# Redesigning an antibody against a cAMP-binding protein

Our target is a cAMP-binding protein from Pseudomonadota.

Target sequence: MTPVAIHDRHVDNLPGLDYEKFKAGAEIFREGRPGHKAYIVHSGLVEISKVSPTGECVIGYIGAGEIFGEMAPIDEEPRMASARALRDTVCVVVPEDLFRKKVEGAEPFVRDLLQVLVQALRSVSDRLN

Starting antibody Fv, numbered sequentially along each chain: VH: EVKLQESGPGLVAPSQSLSITCTVSGFSLTKVTVNWVRQPPGKGLEWLGMIWGLGDIDYNSALKSRLSISKDNSKSQVFLKMNSLQTDDTARYYCARTDYKIAPGSMDYWGQGTSVTVSS VL: DIELTQSPASLAVSLGQRATISCRASKSLSSHSSKYMFWYQQKPGQPPKLLIYLLSKRYSGVPDRFWGSGSGTDFTLNIHPVEEEDAATYYCQHFNGDTITFGAGTKLEIK

The predicted pose of the binder on its target:
């Protein structure tokens, strides 16, 4: 893991970037809702979950220096999953336009591969829950 | 192969400090949480604290004033220091791993523990 | 912080029967918080071994005769059928995000 926040403090100092704080137990976003932000965990822990016929199922955990919520700005579809803070969590907010510019500016093969991988992950996630 | 091994002083006098080293192999300390747990002879488990991959630390609130946890990622070592020891600090001291990507709060691998006796 | 009260403190069970070990939380846990219940087995002279994680999932190599369940304040570990090798002390554990709490343990003996 080589998180952007651990990468160095200049991410926290970029003009126009905000951070958001979530108390333990707080919902960050909900599956199926529109989503425009990606998040980088500065500190804390985030639970990622989906609703299935048998109830809420945890599909992953996001720790400090890791990114989440990135799929909605990549493919412009609703949130694939819900995110909830398991402990007091501070996130750096990546604005959708900045995130989209970075993805669109990537080498064309890498950009297209990202879109294919996001769609594959959404399809697999929907069938496994 | 995942392994944790504790090394400590064995015998410590009352009022002195305890220092224990947990040496790990088979995983990176930046990717996991390491817990300290003790067990007095014939008694149950008591969680002391944990250190997260990027260095955040949580302590048992009842013991926090006497505890210090730290690590050296490059040496694959985690350290426990406890001050002002008394005889009821006599216990076996364990370090245990949590892979939070699988299950935060679980301890899937444990060391064998090191016995510490606090006695005059 | 919560406290976990295990009962009974010890029990003796005949081979092939069911053992039920209770873990009661000092306050009711939400459905999200209830998932962070864990069970460990400890035999004399050994470190604890993870049996059940995230309320009801069996750790690798744990036979399906062990299962966990519960919600709110009441959580259980069940063993059925009980076998000779199950003689051990069992601990419940909760994680709340920044604190780990263990129950006092339940000793299982085979009659």
């Amino acid at each position: 893991m080589t998180p952007v926040a651990i990468h160095d403090r200049h991410v926290d100092n970029l003009p126009g970037l905000d951070y958001e704080k979530f108390k333990a137990g707080a919902e960050i976003f909900r599956e199926g809702r529109p989503g425009h932000k990606a998040y980088i965990v500065h500190s804390g822990l985030v639970e990622i979950s989906k609703v299935s016929p048998t109830g809420e199922c945890v599909i992953g955990y996001i720790g400090a220096g890791e990114i989440f919520g990135e799929m909605a700005p990549i493919d412009e579809e609703p949130r694939m999953a819900s995110a909830r803070a398991l402990r007091d969590t501070v996130c750096v907010v990546v604005p959708e336009d900045l995130f989209r510019k970075k993805v669109e500016g990537a080498e064309p093969f890498v950009r297209d591969l990202l879109q294919v991988l996001v769609q594959a992950l959404r399809s697999v996630s929907d069938r496994l829950n | 192969e995942v392994k944790l091994q504790e090394s400590g002083p064995g015998l410590v006098a009352p009022s002195q400090s305890l220092s224990i080293t947990c040496t790990v192999s088979g995983f990176s300390l930046t990717k996991v949480t390491v817990n300290w747990v003790r067990q007095p002879p014939g008694k149950g488990l008591e969680w002391l604290g944990m250190i997260w991959g990027l260095g955040d630390i949580d302590y048992n609130s009842a013991l926090k004033s006497r505890l210090s946890i730290s690590k050296d990622n490059s040496k694959s070592q985690v350290f426990l220091k406890m001050n002002s020891l008394q005889t009821d600090d006599t216990a076996r001291y364990y370090c245990a791993r949590t892979d939070y990507k699988i299950a935060p709060g679980s301890m899937d691998y444990w060391g064998q523990g090191t016995s510490v006796t606090v006695s005059s | 912080d919560i406290e976990l009260t295990q009962s009974p403190a010890s029990l003796a069970v005949s081979l092939g029967q069911r053992a039920t070990i209770s873990c009661r939380a000092s306050k009711s846990l939400s459905s999200h918080s209830s998932k962070y219940m864990f069970w460990y087995q400890q035999k004399p002279g050994q470190p604890p071994k993870l049996l059940i994680y995230l309320l009801s999932k069996r750790y690798s190599g744990v036979p399906d005769r062990f299962w966990g369940s519960g919600s709110g304040t009441d959580f259980t570990l069940n063993i059925h059928p009980v076998e000779e090798e199950d003689a051990a002390t069992y601990y419940c554990q909760h994680f709340n995000g920044d604190t780990i709490t263990f129950g006092a343990g339940t000793k299982l003996e085979i009659k």

Every structure here, and every gain, loss or tie, is a computational estimate rather than a measurement.

## Heavy-chain W52L, D56Q and K101D

Let's begin with heavy-chain W52L, D56Q and K101D. W52 packs against target L45 and R87, D56 grazes S43 and R87, and K101 hydrogen-bonds to the Y61 backbone and forms a salt bridge with E66.

Relative to the starting antibody, our reference, these changes make a poorer predicted binder. No reliable binding geometry emerges. Shrinking the tryptophan could cost packing, and aspartate could repel target E66, but we cannot separate the effects.

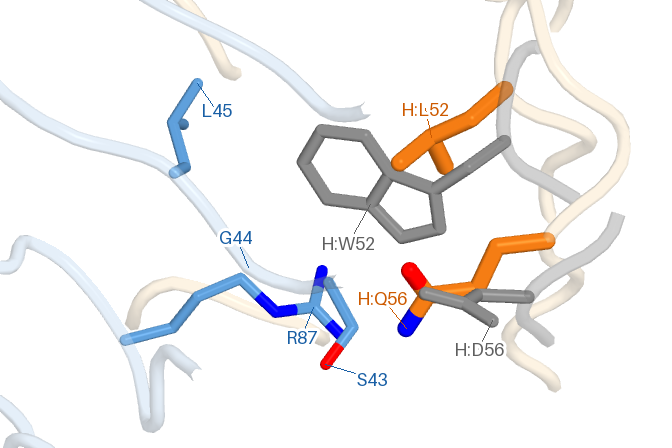
Heavy-chain W52L and D56Q near target S43, G44, L45 and R87, with old side chains gray, new ones orange and target residues blue. Each close-up shows one of several predicted models, with close polar atoms joined by dashes; only those that persist from model to model count as bonds in the text.

## Heavy-chain D56A

Now take heavy-chain D56A alone, trimming the aspartate that brushes target S43 and R87.

Swapping in alanine is expected to leave binding about as good. It makes no lasting contact, so the aspartate probably contributes little here. We keep the reference.

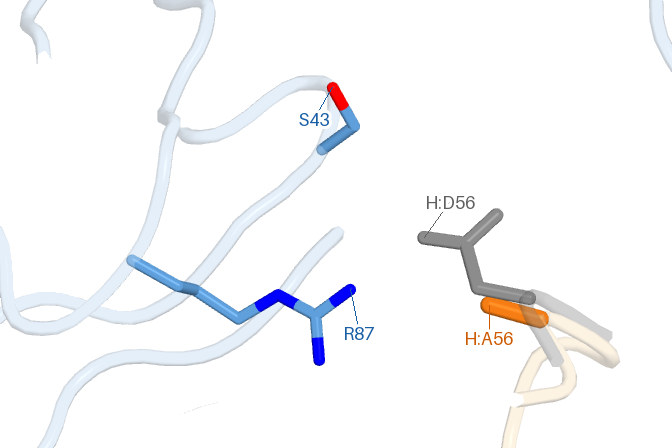
Heavy-chain D56A beside target S43 and R87.

## Heavy-chain D56W, D58G and K101Y

Next come heavy-chain D56W, D58G and K101Y. D56 lies at the edge of the contact, while D58 pairs with target R87 and K101 with E66.

The model suggests that this design loosens binding greatly, and its placement becomes uncertain. Losing charge partners for both R87 and E66 is a plausible cause, though the bulky tryptophan may contribute.

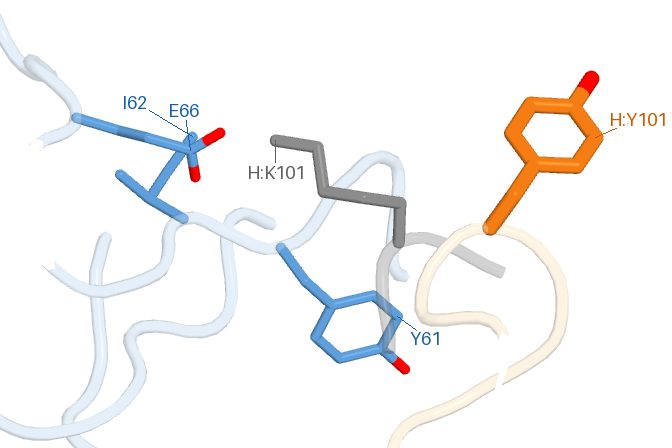
Heavy-chain K101Y, laid onto the reference pose, with target Y61, I62 and E66.

## Heavy-chain K31V and P104Y

Consider heavy-chain K31V with P104Y. K31 has no persistent target contact; P104 rests against target L45 and Y61.

Compared with the reference, the pair makes a far poorer predicted binder, with no dependable pose. I suspect tyrosine is too large for the proline's place, although the valine is not tested separately.

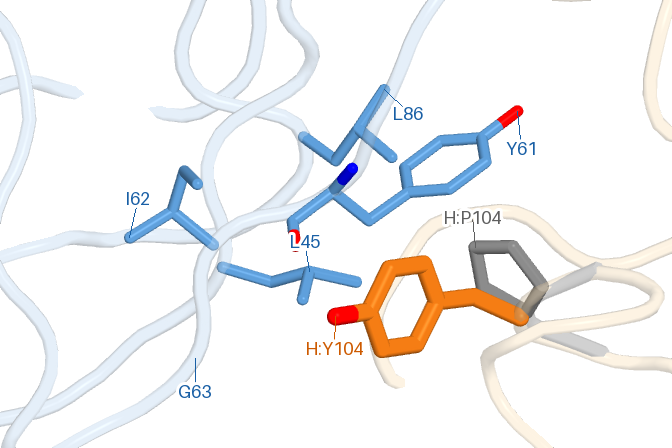
Heavy-chain P104Y, overlaid on the reference pose, among target L45, Y61, I62, G63 and L86.

## Light-chain S30P

Over in the light chain, S30P replaces a CDR-L1 serine that has no steady contact with the target.

Putting proline here is predicted to give a stronger binder, and this design becomes our reference. Proline makes no steady contact either, so the contacts don't explain the gain. Perhaps it stiffens the loop in a useful shape.

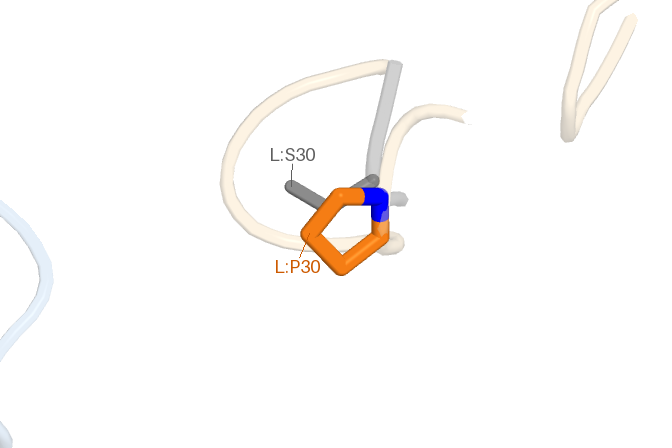
Light-chain S30P, with no target residue close enough to draw.

## Light-chain Y36W

Along the same loop, we try light-chain Y36W. The tyrosine hydrogen-bonds to target E47 and Y61 and packs against Y61 and L86.

The calculation points to much looser binding, with no trustworthy placement. This single change is informative: tryptophan is still aromatic, but it is larger and lacks the hydroxyl, so the site probably needs tyrosine's particular shape and hydrogen bonding.

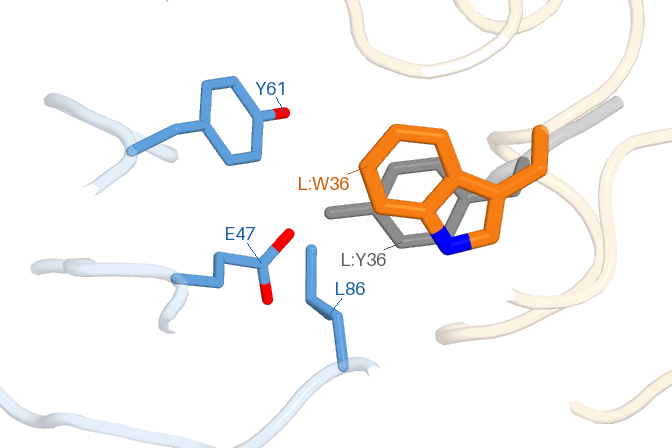
Light-chain Y36W with target E47, Y61 and L86.

## Light-chain Y36K and L54I

What about light-chain Y36K with L54I? Y36 sits among target E47, Y61 and L86, while light-chain L54 only skims Y61.

Against the reference, this is a far poorer predicted binder, and the pose is unresolved. Lysine could in principle pair with target E47, but it probably cannot replace the ring's packing. The isoleucine's share is unknown.

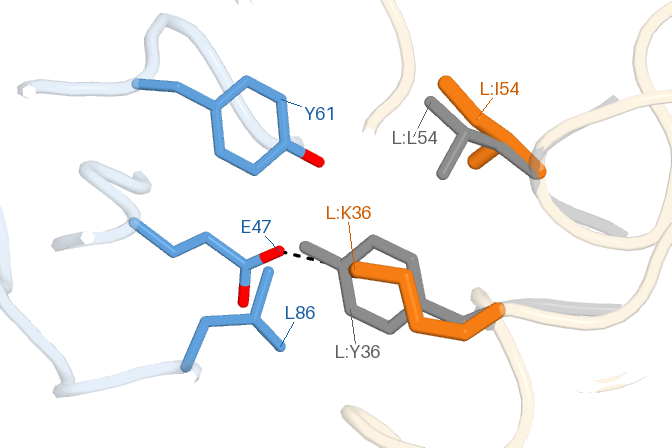
Light-chain Y36K and L54I near target E47, Y61 and L86.

## Heavy-chain I102Y and P104S, light-chain K35Y

Here we combine heavy-chain I102Y and P104S with light-chain K35Y. In the current reference, I102 grazes target Y61, P104 packs against L45, Y61 and L86, and K35 forms a salt bridge with E47.

We expect these swaps to leave a much weaker binder. The model finds no convincing complex, possibly because the design gives up both nonpolar packing and a charge pair.

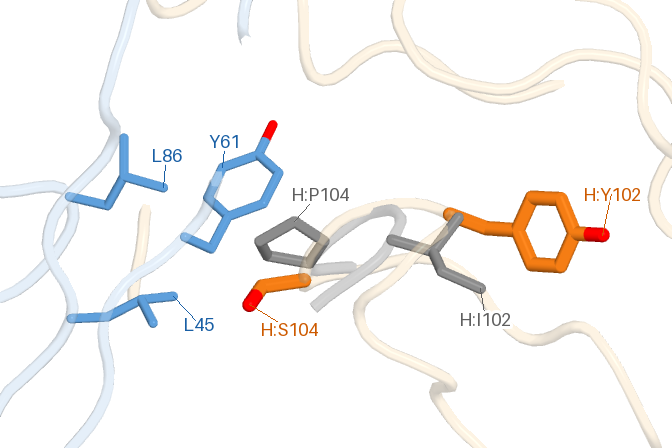
Heavy-chain P104S and I102Y, superposed on the reference pose, with target L45, Y61 and L86.

## Light-chain L54Q

Now light-chain L54Q, alone, at the leucine that skims target Y61.

The modeled complex suggests essentially unchanged binding. Glutamine does hydrogen-bond to Y61, but a bond at an exposed edge may only replace one to water. The reference stays.

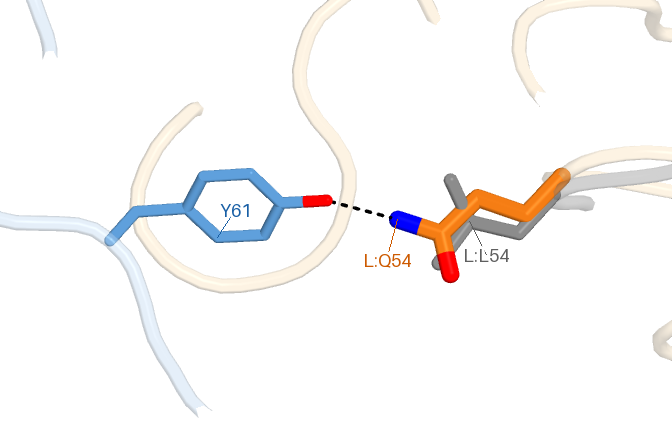
Light-chain L54Q beside target Y61.

## Heavy-chain Y100A and light-chain Y36D

This design changes two tyrosines, through heavy-chain Y100A and light-chain Y36D. The former packs on target L45; the latter engages E47, Y61 and L86.

Together they make a far poorer predicted binder than the reference, with no credible pose. Both rings are gone, and aspartate would bring negative charge near target E47. Any of these could matter.

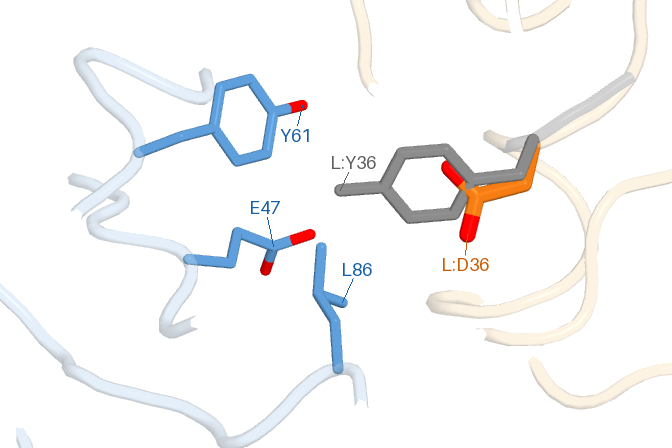
Light-chain Y36D, laid onto the reference pose, with target E47, Y61 and L86.

## Heavy-chain L54P and K101R, light-chain G97L

Next are heavy-chain L54P and K101R with light-chain G97L. Heavy-chain L54 packs on target A64, K101 holds E66 and the Y61 backbone, and G97 hydrogen-bonds through its backbone to R87.

These swaps should leave a much weaker binder, by prediction. Proline loses target A64, arginine keeps E66 but drops the Y61 bond, and leucine trades the R87 bond for packing on L86. Heavy-chain W52 also leaves target L45. Elsewhere, heavy-chain Y100 gains target Y61 and G63, and light-chain K35 pairs with E56, but these additions apparently cannot compensate.

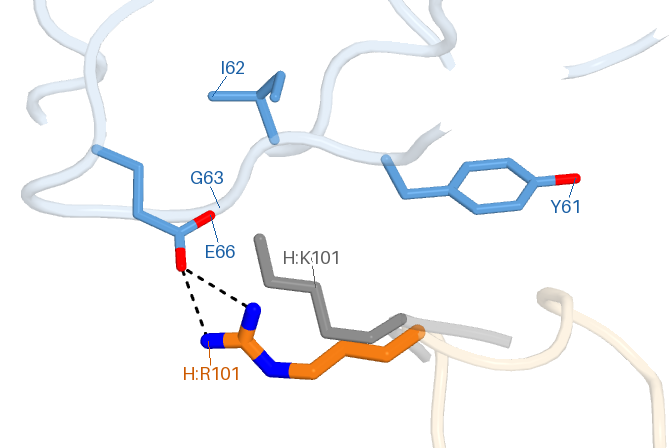
Heavy-chain K101R with target Y61, I62, G63 and E66.

## Heavy-chain L54R and M107F

Now pair heavy-chain L54R with M107F. The leucine lies against target A64, and the methionine has no sustained target contact.

The model suggests tighter binding, so we adopt both changes as the reference. Arginine keeps the packing and adds a hydrogen bond to the A64 backbone. That may explain the gain, but phenylalanine, though it stays off the target, could help by supporting CDR-H3.

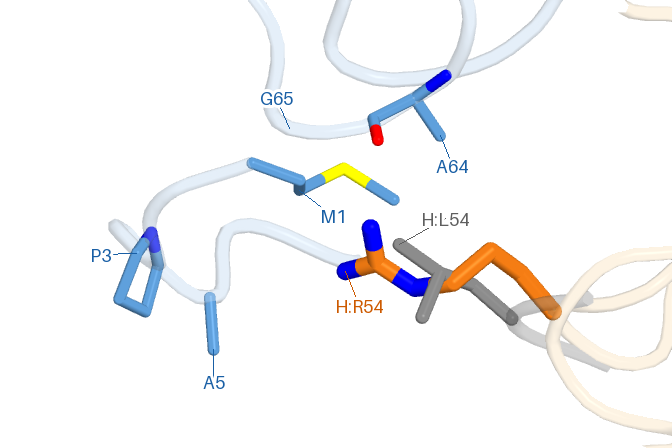
Heavy-chain L54R near target M1, P3, A5, A64 and G65.

## Light-chain Y36D, L54F and G97D

Back in the light chain, we have Y36D, L54F and G97D. Y36 engages target E47, Y61 and L86, L54 grazes Y61, and the G97 backbone bonds to R87.

Relative to the reference, this makes a far poorer predicted binder, without a reliable pose. Losing Y36 would be a consistent explanation, though either companion change could add to the damage.

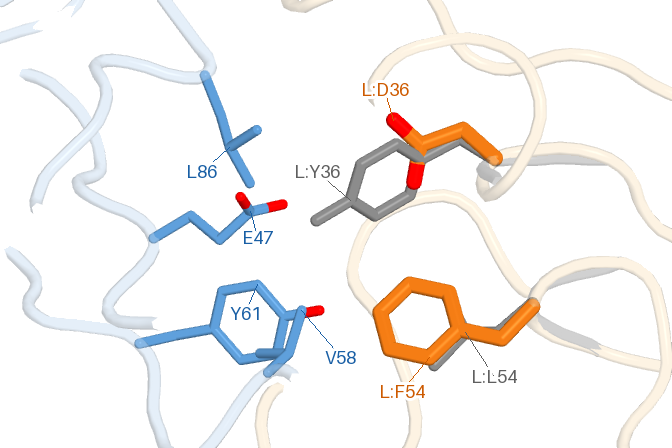
Light-chain Y36D and L54F, overlaid on the reference pose, with target E47, V58, Y61 and L86.

## Heavy-chain K31E

Heavy-chain K31E reverses a charge at a position with no regular target contact.

Swapping in glutamate is expected to leave a weaker binder, so we set it aside. It makes no regular contact either, and direct interactions offer no explanation.

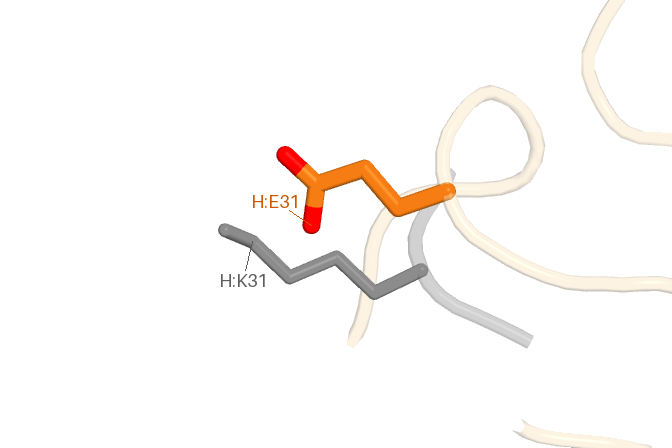
Heavy-chain K31E, with no target residue near enough to show.

## Heavy-chain K31E, R54W and D56Y

Now combine heavy-chain K31E with R54W and D56Y. K31 stays off the target, R54 packs and hydrogen-bonds at target A64, and D56, in this reference, forms a salt bridge with R87.

The modeled complex suggests tighter binding, and all three changes enter the reference. The pose shifts: tryptophan covers target G63 and A64, tyrosine packs against R87, and heavy-chain W52 lets go of R87. E31 still makes no steady contact. Since it was unfavorable alone, the aromatic pair probably supplies the gain, with broad rings suiting small residues and arginine's flat group. We cannot divide the credit between them.

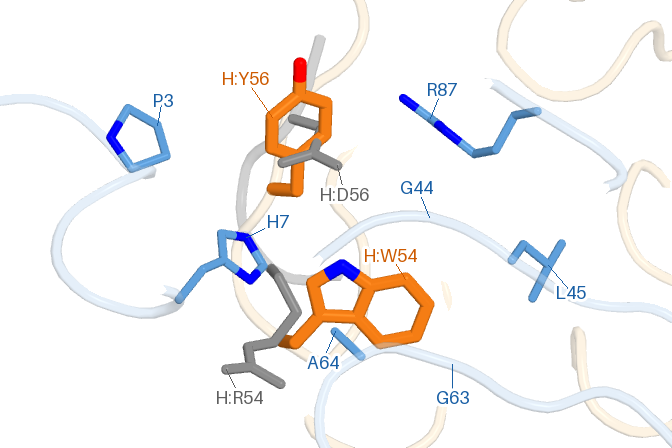
Heavy-chain R54W and D56Y with target P3, H7, G44, L45, G63, A64 and R87.

## Heavy-chain Y56I, D58T and I102F

Take heavy-chain Y56I, D58T and I102F. Y56 packs against target R87, D58 pairs with its charge, and I102 brushes Y61.

These changes make a poorer predicted binder than the reference. Isoleucine and threonine scarcely reach R87, and phenylalanine still only brushes Y61. Heavy-chain W52 and light-chain D98 pick up target R87, and heavy-chain P104 picks up L86, but that seems insufficient to replace the ring and the original salt bridge.

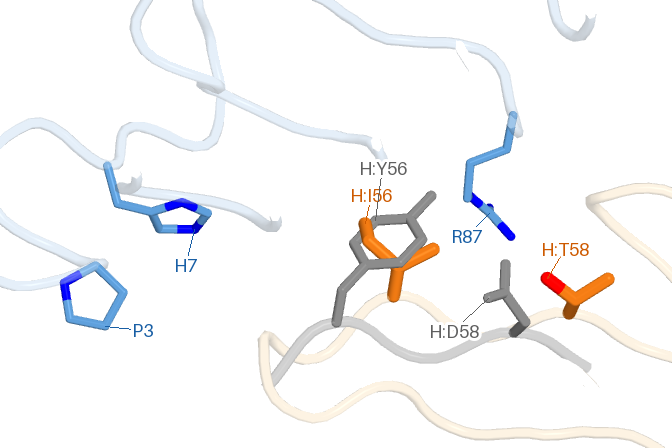
Heavy-chain Y56I and D58T near target P3, H7 and R87.

## What this target wants

Our best design carries light-chain S30P and heavy-chain K31E, L54W, D56Y and M107F. It is predicted to bind far better than the starting antibody, with a confidently modeled interface.

Final sequence: VH: EVKLQESGPGLVAPSQSLSITCTVSGFSLTEVTVNWVRQPPGKGLEWLGMIWGWGYIDYNSALKSRLSISKDNSKSQVFLKMNSLQTDDTARYYCARTDYKIAPGSFDYWGQGTSVTVSS VL: DIELTQSPASLAVSLGQRATISCRASKSLPSHSSKYMFWYQQKPGQPPKLLIYLLSKRYSGVPDRFWGSGSGTDFTLNIHPVEEEDAATYYCQHFNGDTITFGAGTKLEIK

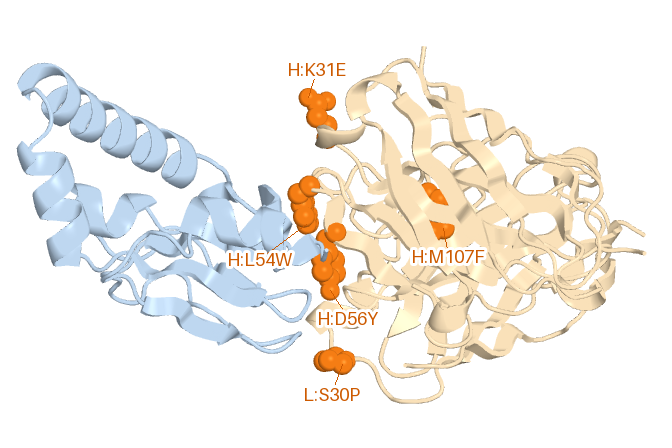
The final complex, with the target pale blue, the binder pale orange and side chains that differ from the start as orange spheres.

So what do the predictions favor? Most clearly, they favor tyrosine at light-chain 36, bonding to target E47 and Y61 and packing on Y61 and L86. Even tryptophan is a poor substitute.

Around it, they favor complementary charges: light-chain K35 for target E47, heavy-chain K101 for E66, and heavy-chain D58 for R87. Compact heavy-chain P104 fits against target L45 and Y61, and light-chain G97 offers its backbone to R87. In CDR-H2 they favor rings, with W52 on target L45, W54 over G63 and A64, and Y56 against R87. These preferences rest on combined changes, so hold each more loosely.

Away from the contact, light-chain P30 is favored, while heavy-chain E31 has no demonstrated benefit. Finally, the predictions argue against removing the charge pairs, resizing the central side chains, or assuming that an extra hydrogen bond at the edge will improve binding.